Researcher: The target is a toxin from Sphingomonas: MKAIVRLPRAIADLDDIWYYIAQDNPDAAFRTVQRISEATARLRDHPFSGPALEETEFRTISAPPYTIYYKVTDRSVLIVRVLHSARDVRRVSFD

The starting nanobody, numbered sequentially along its chain, is: QVQLAETGGGLVQPGGARTLSCAASESISSINIMGWYRQAPGKPRELVAEITNGGVTKYGDSLKGRFTISRDNAANTVNLQMNNLAPEDTALYYCNAKRIRNFEVNEYWGQGTQVTVSS

Folding the sequences together gives this model.
């Protein structure tokens, strides 16, 4: 069982998702974030459950319409980004 | 942990007005959604009104524009103005808060305040 660490860029991504959806539908925004939270929480017990992203050190899991990008270390799962699944990941910073 | 305290309930005559207030133990600017739900005897709990930390509001379908939710950041309260009250508005009114912090989502409820509309 590994600790979940949410990196600053992922927290900012989640804030952006919240505000984007909440402008039109606060309940949908809250439920969307809840699904993302639940998906990330499952990685504590199942850190390798998401497929590896080829040519990178990252793995992904889905919380439609979003994709969670993460990295597994010896002690931790690092949540790196949360992006809309239609985004072109080749043009995205994983800093 | 957010603690919520409702005030403003009581007995009111039909056609009357009343303001409910919900005080929060943390800054309301850090709470993503605050709102009011109500439950009448024998009925499911239903949304009355909610407001986001960005000021977006939503109202329950059956209120006919009689209720207004607002934030008071100085008092750290969320208020529900109820006008033209009718017997069907009799219910236990609950404050609700939904917060997102660091990927953690939490929901909090107050104890409720009774509003009774009768002649």
């Amino acid at each position: 069982m590994k600790a979940i660490v949410r990196l600053p860029r992922a927290i900012a991504d989640l804030d952006d998702i919240w505000y984007y959806i909440a402008q039109d539908n606060p309940d949908a925004a809250f439920r969307t974030v809840q699904r993302i939270s639940e998906a990330t929480a499952r990685l504590r017990d199942h850190p390798f459950s998401g497929p590896a992203l080829e040519e990178t050190e990252f793995r992904t899991i889905s919380a439609p319409p979003y994709t969670i990008y993460y990295k597994v270390t010896d002690r931790s799962v690092l949540i790196v980004r949360v992006l809309h699944s239609a985004r072109d990941v080749r043009r995205v910073s994983f800093d | 942990q957010v603690q919520l305290a409702e005030t403003g309930g009581g007995l009111v005559q039909p056609g009357g007005a009343r303001t409910l207030s919900c005080a929060a133990s943390e800054s309301i600017s850090s709470i993503n959604i605050m709102g009011w739900y109500r439950q009448a005897p024998g009925k499911p709990r239903e949304l009355v009104a909610e407001i986001t930390n960005g000021g977006v509001t939503k109202y329950g379908d059956s209120l006919k524009g009689r209720f207004t939710i607002s934030r008071d950041n100085a008092a750290n309260t969320v208020n529900l103005q109820m006008n033209n009250l009718a017997p069907e508005d009799t219910a236990l009114y609950y404050c609700n808060a939904k917060r997102i912090r660091n990927f953690e989502v939490n929901e909090y409820w107050g104890q409720g305040t009774q509003v009774t509309v009768s002649s």

Modeller: All structures and binding outcomes here are computed predictions, not measurements.

Researcher: The first candidate combines V56P in CDR2 with V105A in CDR3. Binder V56 rests on target Q23 and P26, and V105 on target F30, V33 and Q34. Should I expect the pair to boost binding?

Modeller: Yes, a boost is predicted, and this becomes the reference, the design to build on. P56 only grazes target A22 and Q23, while A105 keeps F30 and Q34. Binder K98 also gains a salt bridge to target D27. Alanine may let CDR3 settle better, but this pair alone cannot assign credit.

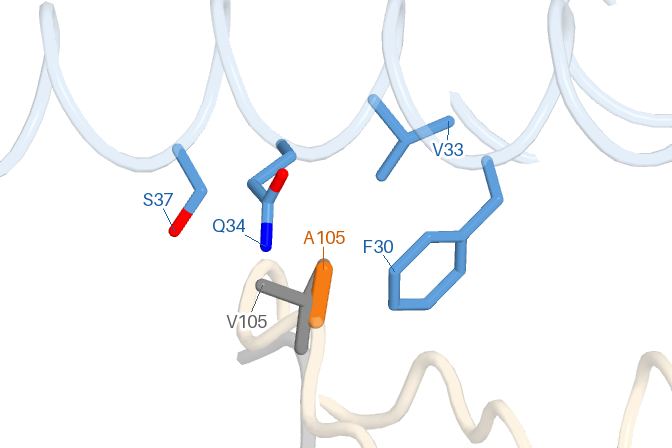
V105A beside target F30, V33, Q34 and S37, with the old side chain gray, the new one orange and target residues blue. The close-ups each come from a single predicted structure, whose polar contacts are dashed; the discussion ignores those that don't recur across predictions.

Researcher: Besides that bridge, binder K98 contacts target F30. Does K98A outperform the reference at binding?

Modeller: No, it is predicted to underperform. Alanine still meets F30 but cannot pair with D27, so the positive charge probably matters.

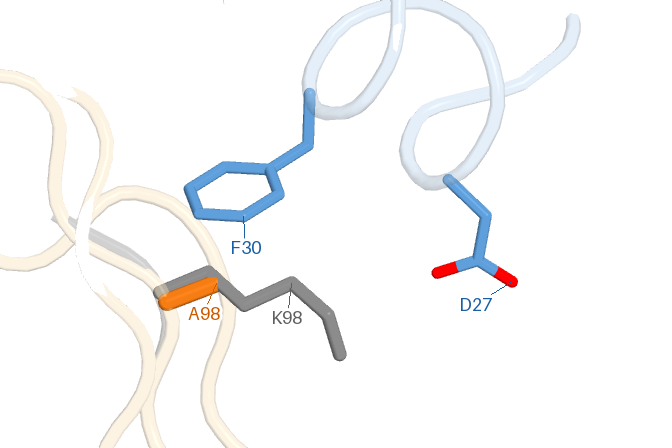
K98A with target D27 and F30.

Researcher: In CDR3, I100 lies against target W18, F30 and V33, while N106 brushes F30. Up, down or flat: how does I100Q with N106D affect binding?

Modeller: Far down, in the prediction. Q100 keeps W18 and V33 and hydrogen-bonds to target D15, but loses F30, which D106 still brushes. A polar amide may suit this hydrophobic patch poorly, though either mutation could be responsible.

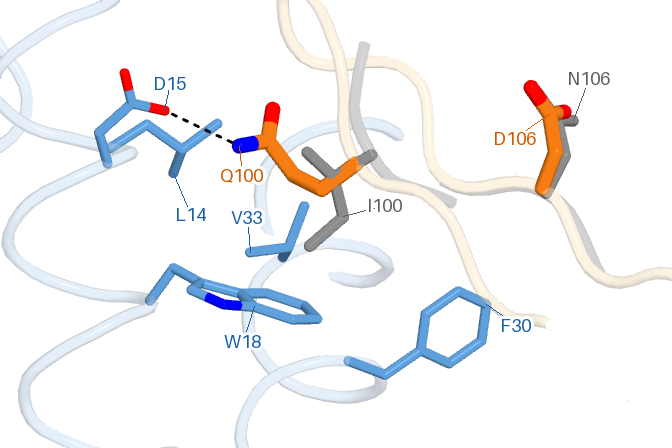
I100Q and N106D with target L14, D15, W18, F30 and V33.

Researcher: Binder E50 sits near target D27, both negative, and binder N102 skims target R6. Should I expect E50K with N102Q to boost binding?

Modeller: No, expect essentially no change, so neither is kept. K50 forms a salt bridge with D27, and Q102 meets target I11. These favorable-looking contacts don't explain the flat result.

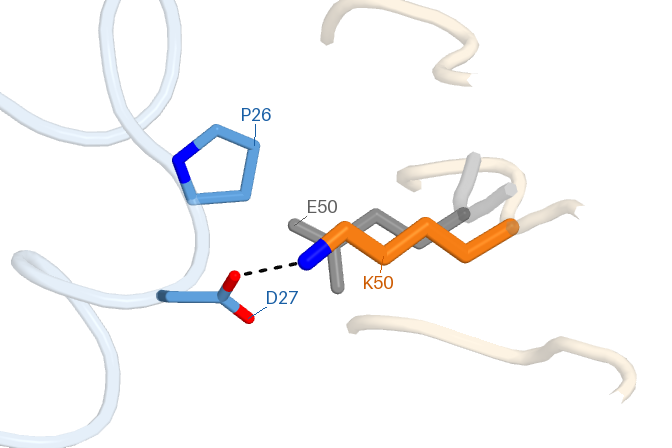
E50K with target P26 and D27.

Researcher: Does N106D alone, at the edge of target F30, outperform the reference?

Modeller: No, their predicted binding is alike, and N106 stays. Aspartate remains peripheral, while binder E107 picks up F30. This points to I100Q as the likely cause of the earlier large drop.

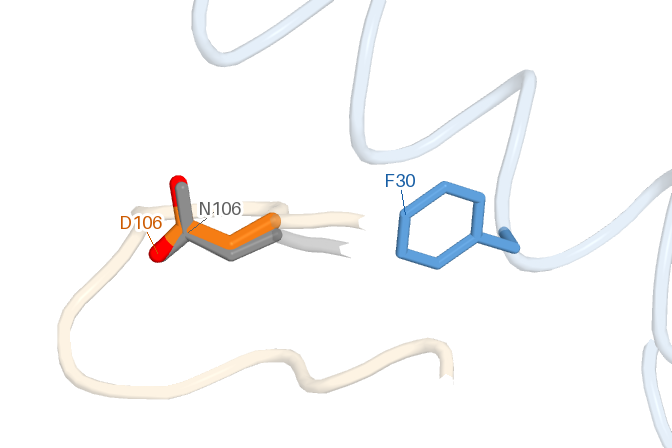
N106D with target F30.

Researcher: Binder P56 hardly reaches target A22 and Q23. Does reverting it with P56V send binding up, down or flat?

Modeller: Up, as modelled, making this the reference. Valine rests against Q23, perhaps fitting better without proline's backbone constraint. Only V105A now differs from the start, so it earns the credit for the first gain.

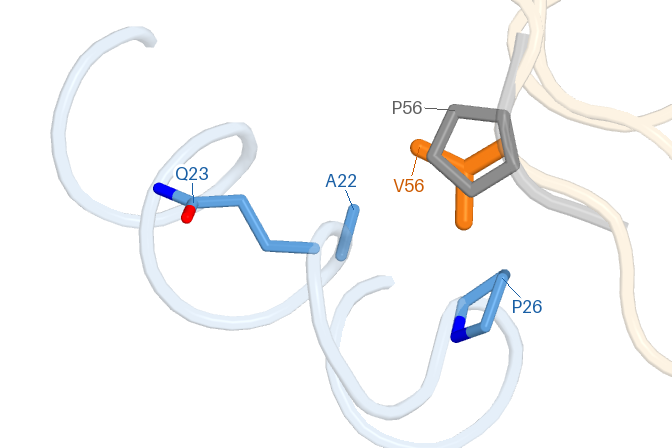
P56V with target A22, Q23 and P26.

Researcher: I33 in CDR1 contacts target W18 and P26, and binder E50 now just grazes target P26 and D27. Should I expect a boost from I33W with E50W?

Modeller: No, expect a steep decline. W33 spreads over target W18, A22, P26, A29 and F30, and W50 meets P26. However, binder T52 loses P26 and binder I100 loses F30. Two bulky rings may displace packing that matters more than what they add.

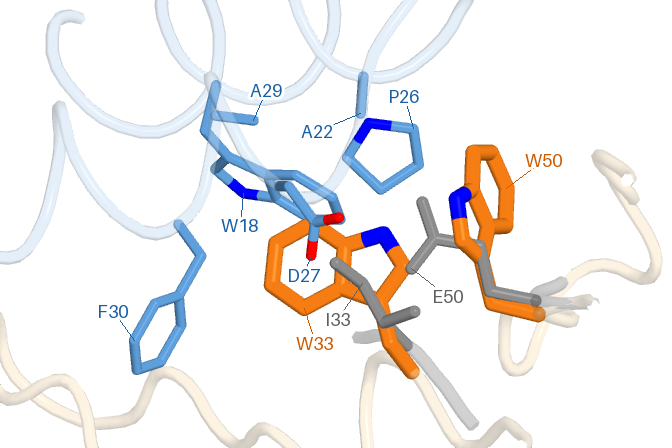
I33W and E50W with target W18, A22, P26, D27, A29 and F30.

Researcher: F103 in CDR3 nestles among target R6, A10, I11, L14, I36, T40, I79 and V82, with a backbone hydrogen bond to target S37. Does F103W outperform the reference?

Modeller: No, they are predicted to perform alike, so phenylalanine stays. Tryptophan keeps the hydrogen bond and all those neighbors except I11. This largely hydrophobic pocket seems to accept either aromatic side chain.

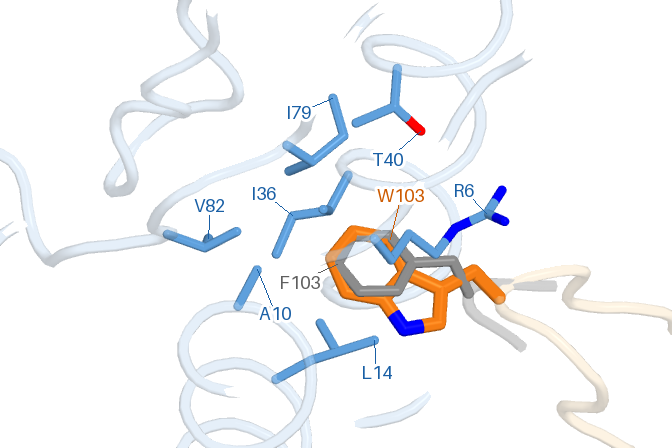
F103W with target R6, A10, L14, I36, T40, I79 and V82.

Researcher: Binder E104 makes only glancing contact with target S37. Up, down or flat for E104D?

Modeller: Flat, by prediction, and it is not kept. Aspartate has the same charge and marginal contact, so shortening the side chain probably changes little.

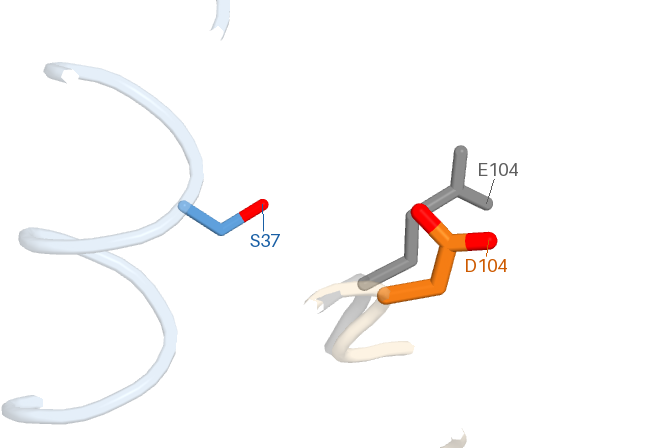
E104D with target S37.

Researcher: Should I expect N102I to boost binding, replacing the binder asparagine that skims target R6?

Modeller: No, expect a decline. Isoleucine lies against target I11, as glutamine does, and that contact doesn't explain the loss. Perhaps the loop tolerates a polar amide better than a branched hydrophobic side chain.

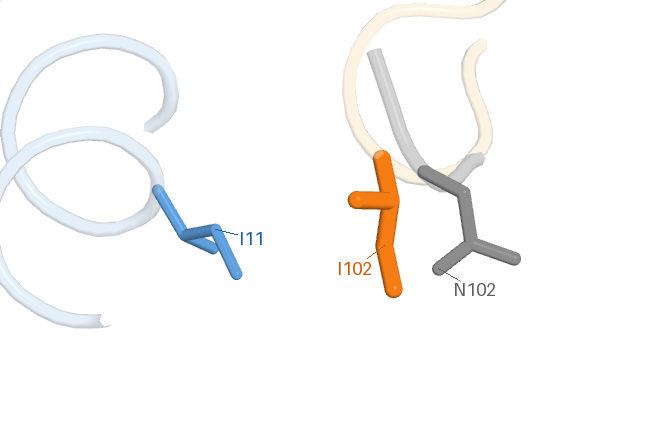
N102I with target I11.

Researcher: Binder V56 leans on target Q23. Does V56F outperform the reference?

Modeller: No, it underperforms in the prediction, despite reaching target D24 and P26 as well as Q23. A large ring may be a poor match for this mostly polar stretch.

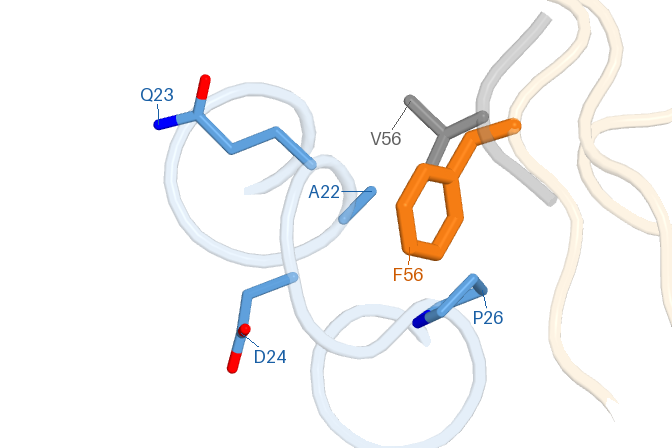
V56F with target A22, Q23, D24 and P26.

Researcher: Binder K98 bridges to target D27, touches F30 and lies near the target's positive R31, while binder F103 fills the pocket. Up, down or flat for K98R with F103P?

Modeller: Predicted binding goes sharply down. No reliable bound arrangement emerges, so I cannot describe new contacts. Proline removes the aromatic ring and restricts the backbone, which plausibly hurts, but arginine's share is unresolved.

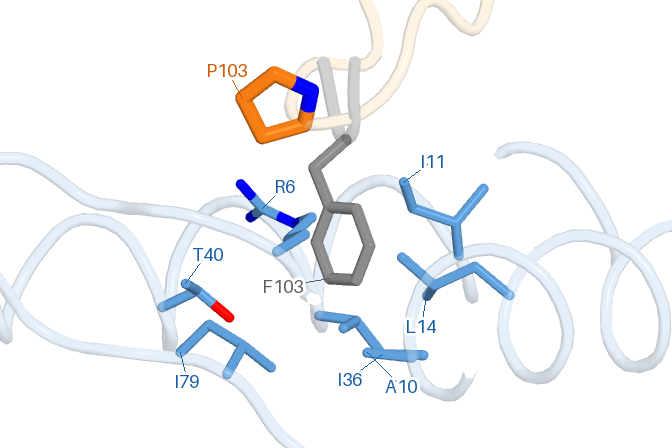
F103P with target R6, A10, I11, L14, I36, T40 and I79.

Researcher: F103L changes that same pocket residue, and A105L replaces the binder alanine against target F30 and Q34. Should I expect a boost from both together?

Modeller: No, expect a large decline, with the binder's placement too uncertain to read contacts. Leucine might underfill the pocket at 103, crowd the target helix at 105, or both.

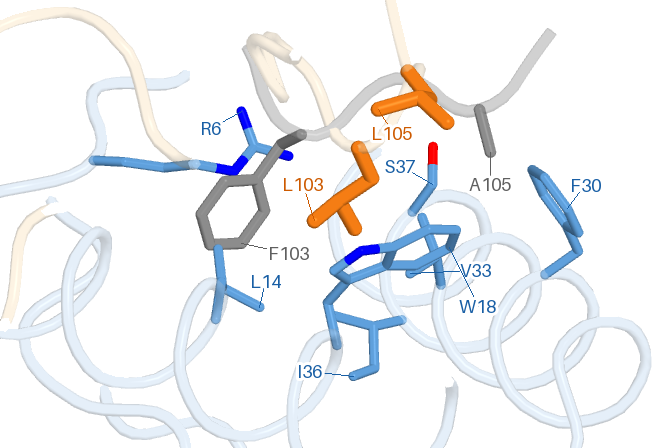
F103L and A105L with target R6, L14, W18, F30, V33, I36 and S37.

Researcher: Does A105I alone, at that contact with target F30 and Q34, outperform the reference?

Modeller: No, it is predicted to fall far short, again without a trustworthy pose. Alanine beats both valine and isoleucine here, suggesting there is little room against the helix.

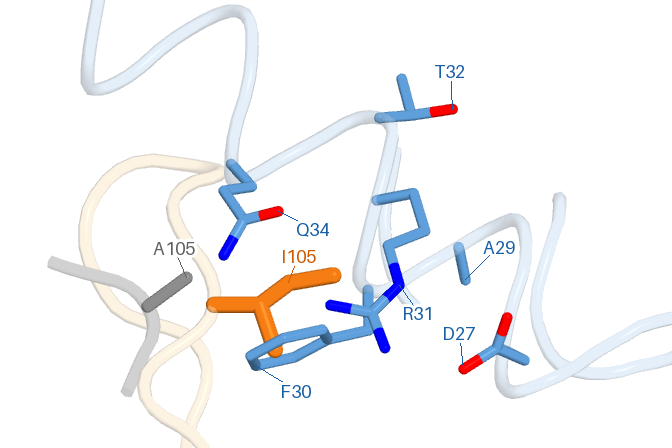
A105I laid onto the reference's pose, with target D27, A29, F30, R31, T32 and Q34.

Researcher: Binder V56 sits on target Q23, and binder N106 brushes target F30. Up, down or flat for V56N with N106T?

Modeller: Down, as computed. N56 only skims target A22 and Q23, and T106 stays marginal at F30. Losing valine's packing is a plausible cause, though the mutations aren't separated.

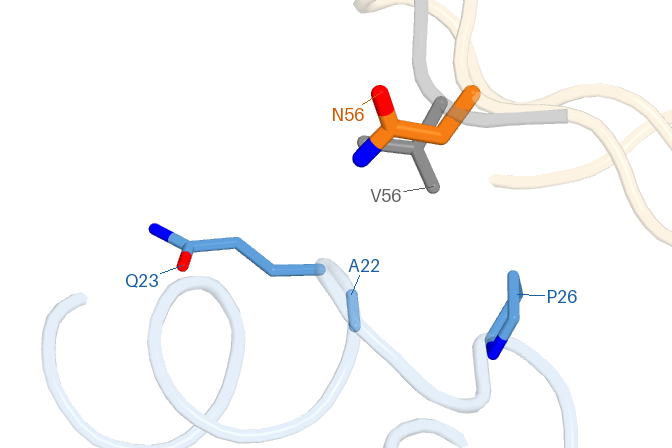
V56N with target A22, Q23 and P26.

Researcher: Binder I33 touches target W18 and P26, while G54 in CDR2 has no consistent target contact. Should I expect I33A with G54N to boost binding?

Modeller: Yes, a boost is predicted, and both are kept. A33 retains W18 but gives up P26. N54 lies against target Y19, and binder N53 gains a hydrogen bond to that tyrosine. Binder K98 adds packing against target D27, although binder E107 brings a like charge near that aspartate. Trimming position 33 may help CDR2 reach Y19, but neither mutation can be credited alone.

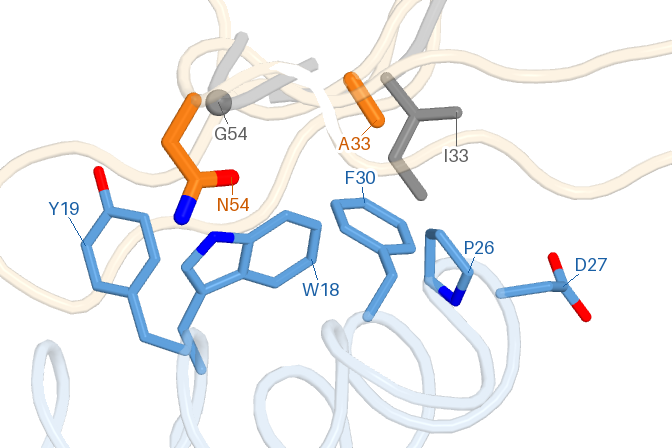
I33A and G54N with target W18, Y19, P26, D27 and F30.

Researcher: Which design is best overall?

Modeller: The one carrying I33A, G54N and V105A. It is predicted to bind far better than the start, with a confidently modelled interface: QVQLAETGGGLVQPGGARTLSCAASESISSINAMGWYRQAPGKPRELVAEITNNGVTKYGDSLKGRFTISRDNAANTVNLQMNNLAPEDTALYYCNAKRIRNFEANEYWGQGTQVTVSS

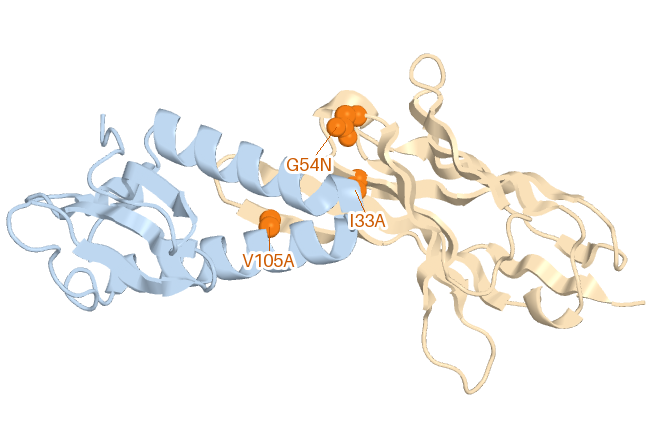
The final complex, with the target pale blue, the binder pale orange and side chains that differ from the start as orange spheres.

Researcher: What does this target want from a binder?

Modeller: The predictions favor an aromatic anchor, phenylalanine or tryptophan, at binder 103, in the pocket around target L14, I79 and V82. They also favor hydrophobic isoleucine at 100 against target W18, F30 and V33, lysine at 98 to pair with target D27, and a small alanine at 105 against target F30 and Q34.

Outside CDR3, they favor compact valine at 56 on target Q23, and alanine at 33 together with asparagine at 54. In that arrangement, binder N32, A33 and T52 meet target W18, while binder N53 and N54 engage target Y19.

They disfavor bulk at binder 105, paired tryptophans at 33 and 50, isoleucine at 102, proline or phenylalanine at 56, and probably a polar residue at 100 or a nonaromatic one at 103. Extra contacts alone do not reliably improve predicted binding, and a smaller side chain can be the better fit.